The target is a UspA domain-containing protein from a Moraxellaceae bacterium, and the sequence used here may be just one domain of it. The binding site is mostly helical, with neighboring loops, and mixes nonpolar and acidic side chains.

Target sequence: MNNISVAVDFSTCTPSIVDHALTLAKAIDSKIHLVHVVGANVDTKGRFRLGTEEEFPEAKDELRQLVNYLHDAGVEADSAVVEGSPALSIVHEAEHADSDFILMGTHGHSLVGGALMGSASQGVLRQSSIPVYFVPVKD

The binder is an antibody Fv, which starts as: VH: QVQLVQSGAEVKKPGSSVKVSCKASGYTITYAAMHWVRQAPGQGLEWIGWIIPGFRKIEYNEKFKGKATITADESTNTAYMELSSLRSEDTAVYYCARQGDGTGMAYWGQGTLVTVSS VL: DIQMTQSPSTLSASVGDRVTITCRSSQSIKPNKLRPHLEWYQQKPGKAPKLLIYKFSNLLSGVPARFSGSGSGTEFTLTISSLQPDDFATYYCFQSYSSPYTFGQGTKVEVK

Binder residues are marked HC for the heavy chain or LC for the light chain, and numbering is sequential along each chain. Every structure and binding effect described here is computed rather than measured.

At the start, HC Y31 in CDR-H1 rests against target F10, T14, P15, E62 and L66. In CDR-H2, HC F55 covers target P15, V18, D19, L66 and Y69, HC I52 leans on Y69, and HC K57 forms a salt bridge with D19 and a hydrogen bond to Y69. In CDR-H3, HC D101 pairs with target R64, and both it and the HC G102 backbone hydrogen-bond to target N68. Each mutant is made from, and compared with, the best design so far, called the working design.

What does G to R at HC position 54 do?

Prediction: The mutant is expected to be a much stronger binder and becomes the working design. In CDR-H2, the glycine only grazes target P15, and the arginine grazes P15 and E62. The HC Y31 backbone also gains a hydrogen bond to target Q65. A positive charge may suit the surroundings of E62, but such light contacts do not explain so large a change.

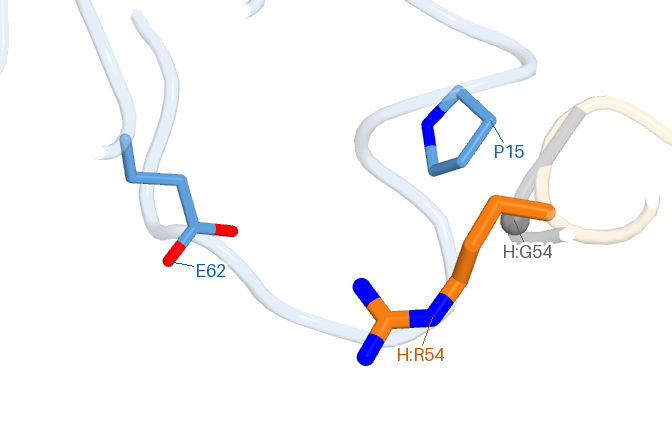
G to R at HC position 54 beside target P15 and E62, with the old side chain gray, the new one orange and target residues blue. The close-ups each come from a single predicted structure, whose polar contacts are dashed; the text counts only contacts that most of the models share.

What happens with F to I at HC position 55, G to S at HC position 102 and S to G at LC position 96?

Prediction: Binding shows a large predicted loss, and the working design stays. Beforehand, HC F55 covers the patch around target V18 and L66, while HC G102 brushes target N68 and LC S96, in CDR-L3, brushes D72. The mutant cannot be placed reliably on the target. Branched isoleucine may fit the patch less well than a flat ring, but no single substitution can be blamed.

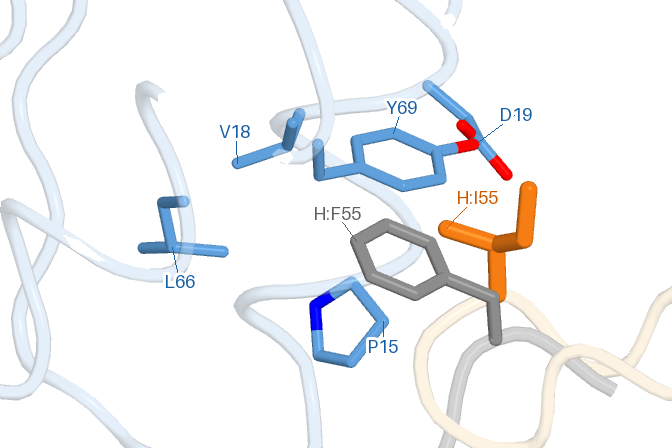
F to I at HC position 55, with the mutant laid onto the earlier pose, beside target P15, V18, D19, L66 and Y69.

How do T to S at HC position 28 and A to R at HC position 33 fare?

Prediction: This CDR-H1 pair is computed to be favorable, and both are carried forward. HC position 28 trades a faint contact with target Q65 for faint ones with D61 and E62. HC A33 has no lasting contact, whereas HC R33 forms a salt bridge with target D72. Elsewhere, HC Y27 meets target D61, and HC R98 pairs with D61 and lies against Q65. HC Y31 loses its contacts with Q65, and HC D101 its hydrogen bond to N68. Better charge pairing is a plausible reason, though neither substitution is tested alone.

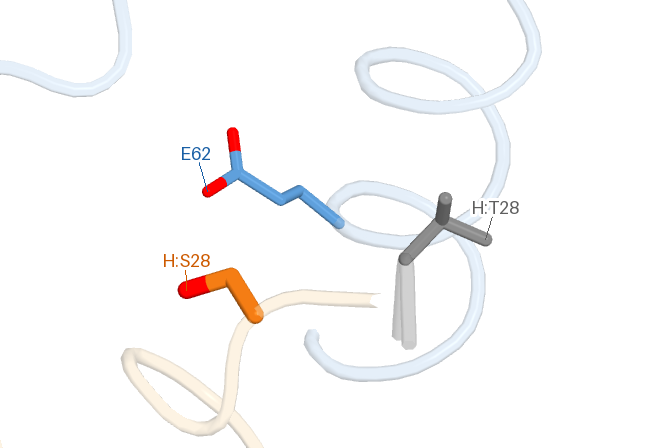
T to S at HC position 28, with the old binder laid onto the new pose, beside target E62.

What about R to G at HC position 54, R to G at HC position 56 and H to T at LC position 37?

Prediction: Predicted binding is improved, and all three enter the working design. By this stage HC R54 hydrogen-bonds to the target F10 backbone and rests on P15, which the restored glycine merely skims. The other two positions have no stable target contact before or after. HC Y31 gains packing with target P15, HC K57 with Y69 and LC L34 with H71, while HC Y27 loses it with D61 and HC R98 with Q65. The loops may settle differently, but the cause is not isolated. In this combination, the arginine at HC position 54 appears dispensable.

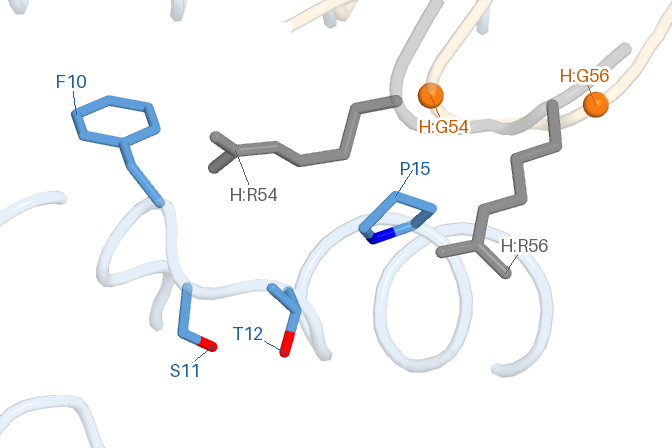
R to G at HC positions 54 and 56, beside target F10, S11, T12 and P15.

What follows from F to G at HC position 55, G to R at HC position 100 and P to S at LC position 36?

Prediction: The mutant is predicted to bind far worse and is set aside. In the working design, HC F55 fills its patch, the HC G100 backbone hydrogen-bonds to target N68, and LC P36 lightly touches D72. No dependable pose emerges afterward. Removing the ring probably leaves nonpolar surface uncovered, although crowding by arginine or loss of proline's rigidity could also matter.

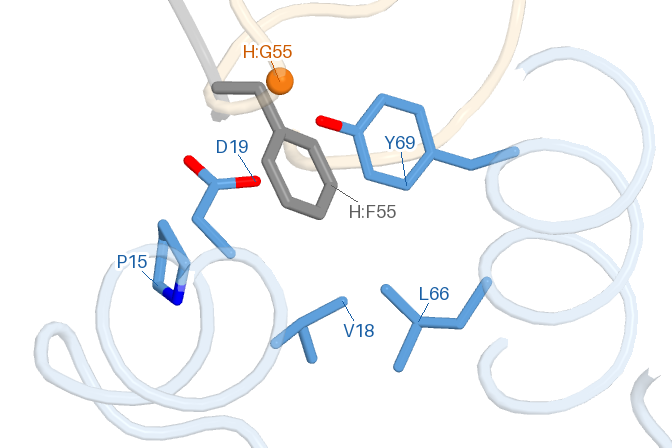
F to G at HC position 55, beside target P15, V18, D19, L66 and Y69.

What does F to Y at HC position 55 do?

Prediction: The substitution is computed to be strongly unfavorable and is not kept. Tyrosine still contacts target P15, V18, D19 and Y69, but no longer L66. At target N68, HC D101 gains a hydrogen bond and HC Q99 loses its packing. Tyrosine differs only by a hydroxyl, which suggests that this patch poorly accommodates extra length or polarity at the ring's tip.

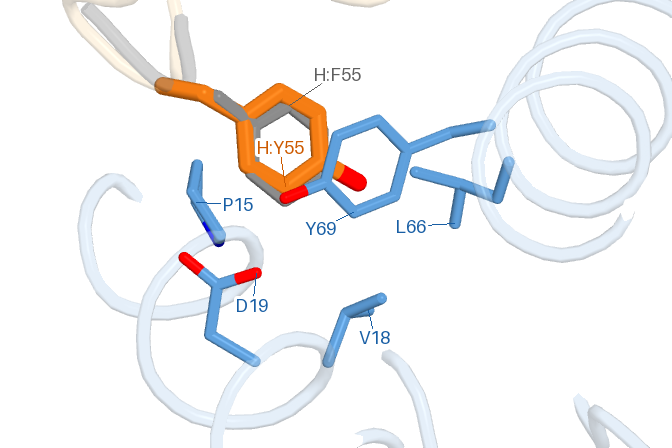
F to Y at HC position 55, beside target P15, V18, D19, L66 and Y69.

How does Q to N at HC position 99 fare?

Prediction: Predicted binding is essentially unchanged, so glutamine stays. In CDR-H3, it lies against target N68 and hydrogen-bonds to D72, while the shorter asparagine makes no persistent contact. Hydrogen bonds from HC G100 to target N68 and HC D101 to Q65 give way to ones from HC D101 to N68 and the HC A32 backbone to Q65. This polar region seems able to exchange partners at little cost.

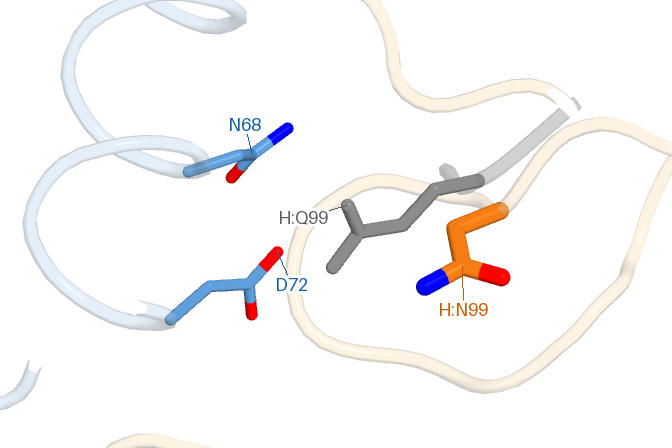
Q to N at HC position 99, beside target N68 and D72.

What happens with Q to K at HC position 99, R to S at LC position 35 and L to F at LC position 38?

Prediction: There is no clear predicted gain or loss, and none is carried forward. HC K99 replaces the glutamine's contacts with a salt bridge to target D72. In CDR-L1, LC S35 hydrogen-bonds to D72 where arginine rested against it, and LC position 38 stays out of steady contact. HC D101 again replaces HC G100 in bonding to target N68. The new salt bridge may only make up for what is given up.

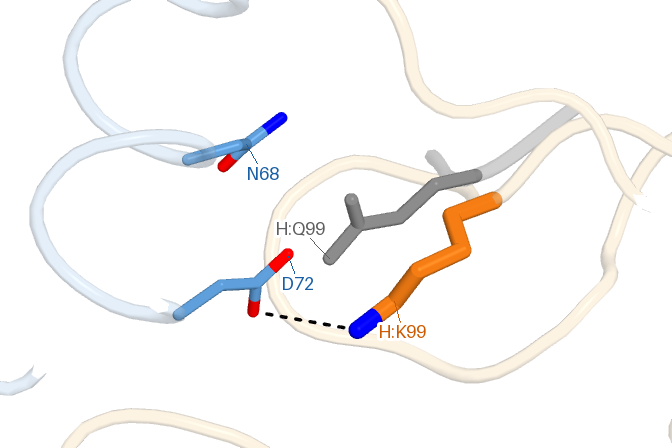
Q to K at HC position 99, beside target N68 and D72.

What about F to L at HC position 55?

Prediction: The mutant is predicted to bind about as well, and phenylalanine stays. Leucine keeps target P15, V18, L66 and Y69 but loses D19. Also lost are the packing of HC Y31 with P15, that of HC Q99 with N68, and the HC K57 hydrogen bond to Y69, while HC D101 gains one to N68. Unlike tyrosine, leucine is wholly nonpolar and still reaches L66, so nonpolar fit appears to matter more than aromaticity.

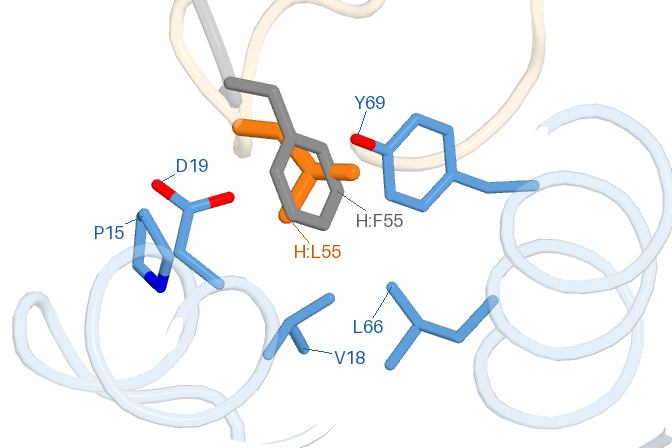
F to L at HC position 55, beside target P15, V18, D19, L66 and Y69.

What follows from Y to K at HC position 31?

Prediction: This mutant is expected to be a much weaker binder and is dropped. Tyrosine lies across target F10, T14, P15, E62 and L66. With lysine the antibody adopts a different pose, and the new side chain only brushes target A73 and G74. The broad ring probably anchors the original pose in a way that a flexible, charged chain cannot.

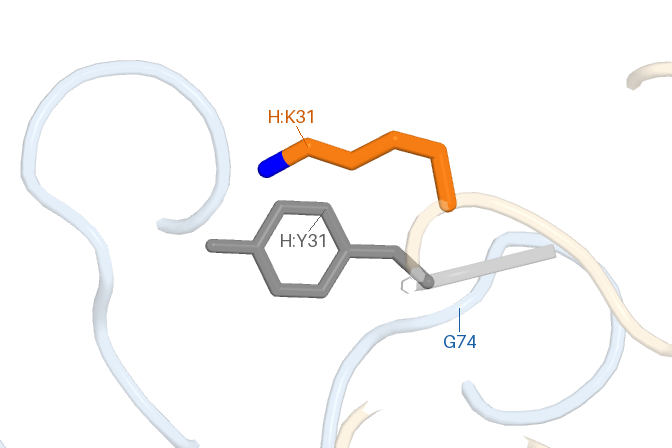
Y to K at HC position 31, with the old binder laid onto the new pose, beside target G74.

What does G to D at HC position 56 do?

Prediction: The substitution is computed to be roughly neutral, and glycine stays. Neither residue makes lasting contact with the target, which probably explains why this CDR-H2 position tolerates an added negative charge.

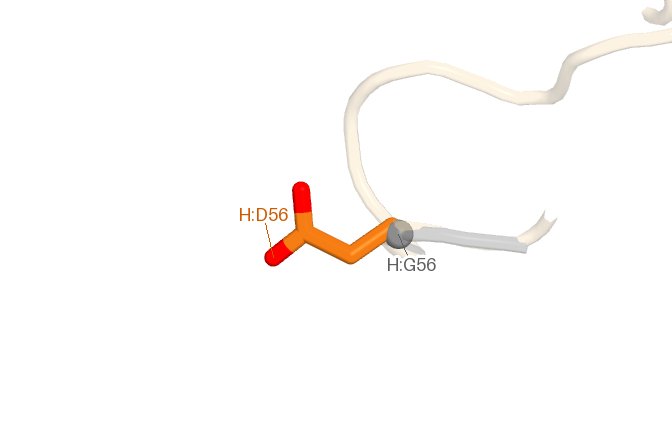
G to D at HC position 56, with no target residue near enough to draw.

How do F to W at HC position 55, K to W at HC position 57 and R to G at HC position 98 fare?

Prediction: Predicted binding is sharply reduced, and the working design stands. The original residues cover the patch around target V18 and supply salt bridges to D19 and D61, with HC K57 also holding Y69. The mutant has no trustworthy pose. Bulky tryptophans may crowd the site, and both positive charges are gone, but these effects cannot be separated.

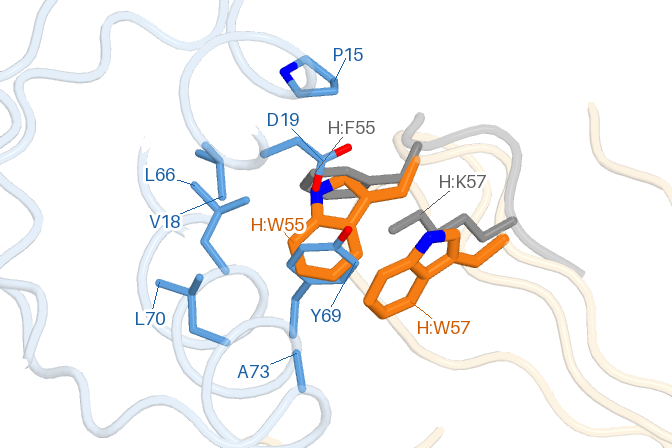
F to W at HC position 55 and K to W at HC position 57, laid onto the earlier pose, beside target P15, V18, D19, L66, Y69, L70 and A73.

What happens with I to F at HC position 29 and R to Q at HC position 33?

Prediction: The mutant is expected to bind similarly, and neither substitution is kept. HC F29 grazes target Q65, where isoleucine has no stable contact. HC Q33 holds target D72 by a hydrogen bond in place of arginine's packing and salt bridge. HC Y27 gains contact with target P57, E58 and D61, while HC K57 loses packing with Y69 and HC Q99 with N68. HC D101 is no longer close to the like-charged D61. Either a neutral donor suffices for D72, or these shifts offset one another.

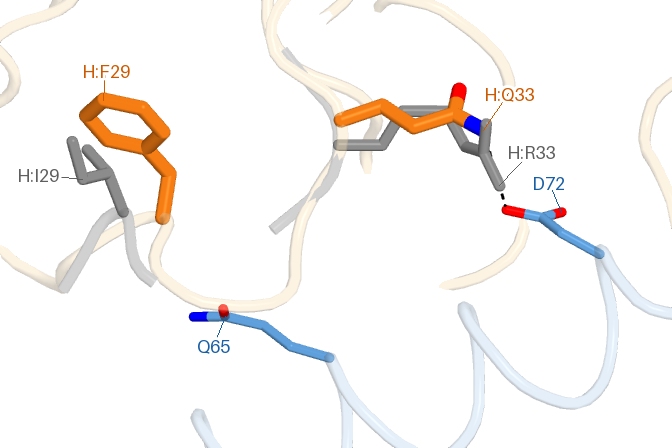
R to Q at HC position 33 and I to F at HC position 29, beside target Q65 and D72.

What about G to F at HC position 54, F to L at HC position 55 and R to Y at LC position 35?

Prediction: A large predicted loss leaves the working design in place. Beforehand, HC G54 skims target P15, HC F55 covers its patch and LC R35 rests on target D72. The mutant cannot be positioned with confidence. Since leucine alone is tolerated at HC position 55, the cause likely involves one or both new rings, perhaps in combination with it.

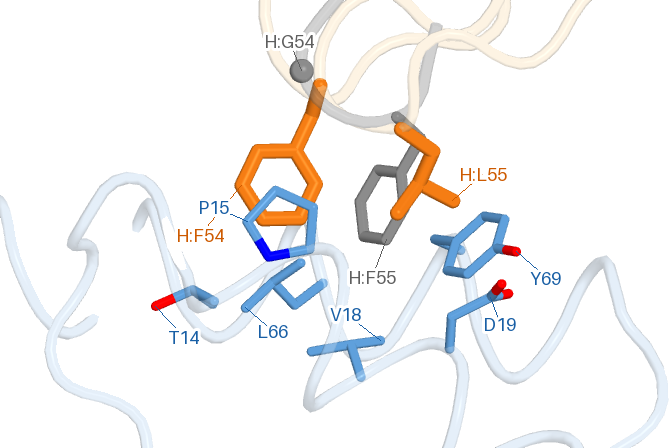
F to L at HC position 55 and G to F at HC position 54, beside target T14, P15, V18, D19, L66 and Y69.

The best design overall is the fourth mutant: VH: QVQLVQSGAEVKKPGSSVKVSCKASGYSITYARMHWVRQAPGQGLEWIGWIIPGFGKIEYNEKFKGKATITADESTNTAYMELSSLRSEDTAVYYCARQGDGTGMAYWGQGTLVTVSS VL: DIQMTQSPSTLSASVGDRVTITCRSSQSIKPNKLRPTLEWYQQKPGKAPKLLIYKFSNLLSGVPARFSGSGSGTEFTLTISSLQPDDFATYYCFQSYSSPYTFGQGTKVEVK

It carries T to S at HC position 28, A to R at HC position 33, R to G at HC position 56 and H to T at LC position 37, with HC position 54 back to glycine. It is predicted to bind far better than the start, and its interface is modelled with confidence.

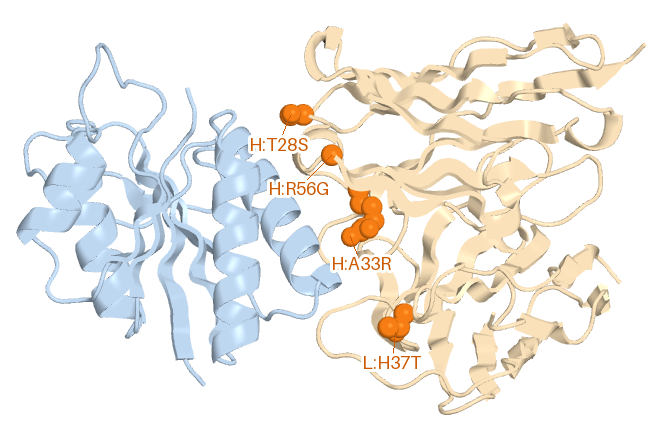
The whole final complex, with the target pale blue, the binder pale orange and side chains that differ from the start as orange spheres.

Against this target, the predictions favor two anchors on the surface around target P15 and L66: tyrosine at HC position 31 and a well-fitting nonpolar residue, phenylalanine or leucine, at HC position 55. Around them, the favored design meets the target's acids with positive charges, pairing HC K57 with D19, HC R98 with D61, HC R33 with D72 and LC K33 with E76, though none of these pairs is tested alone. LC L34 adds packing around target H71 and V75. CDR-H3 supplies polar contacts to target R64, Q65 and N68, with some latitude at HC position 99.

The predictions disfavor lysine at HC position 31 and tyrosine at HC position 55. Isoleucine, glycine and tryptophan at HC position 55 also call for caution, as do new rings at HC positions 54 and 57 or LC position 35, although their predicted losses come only from combined substitutions.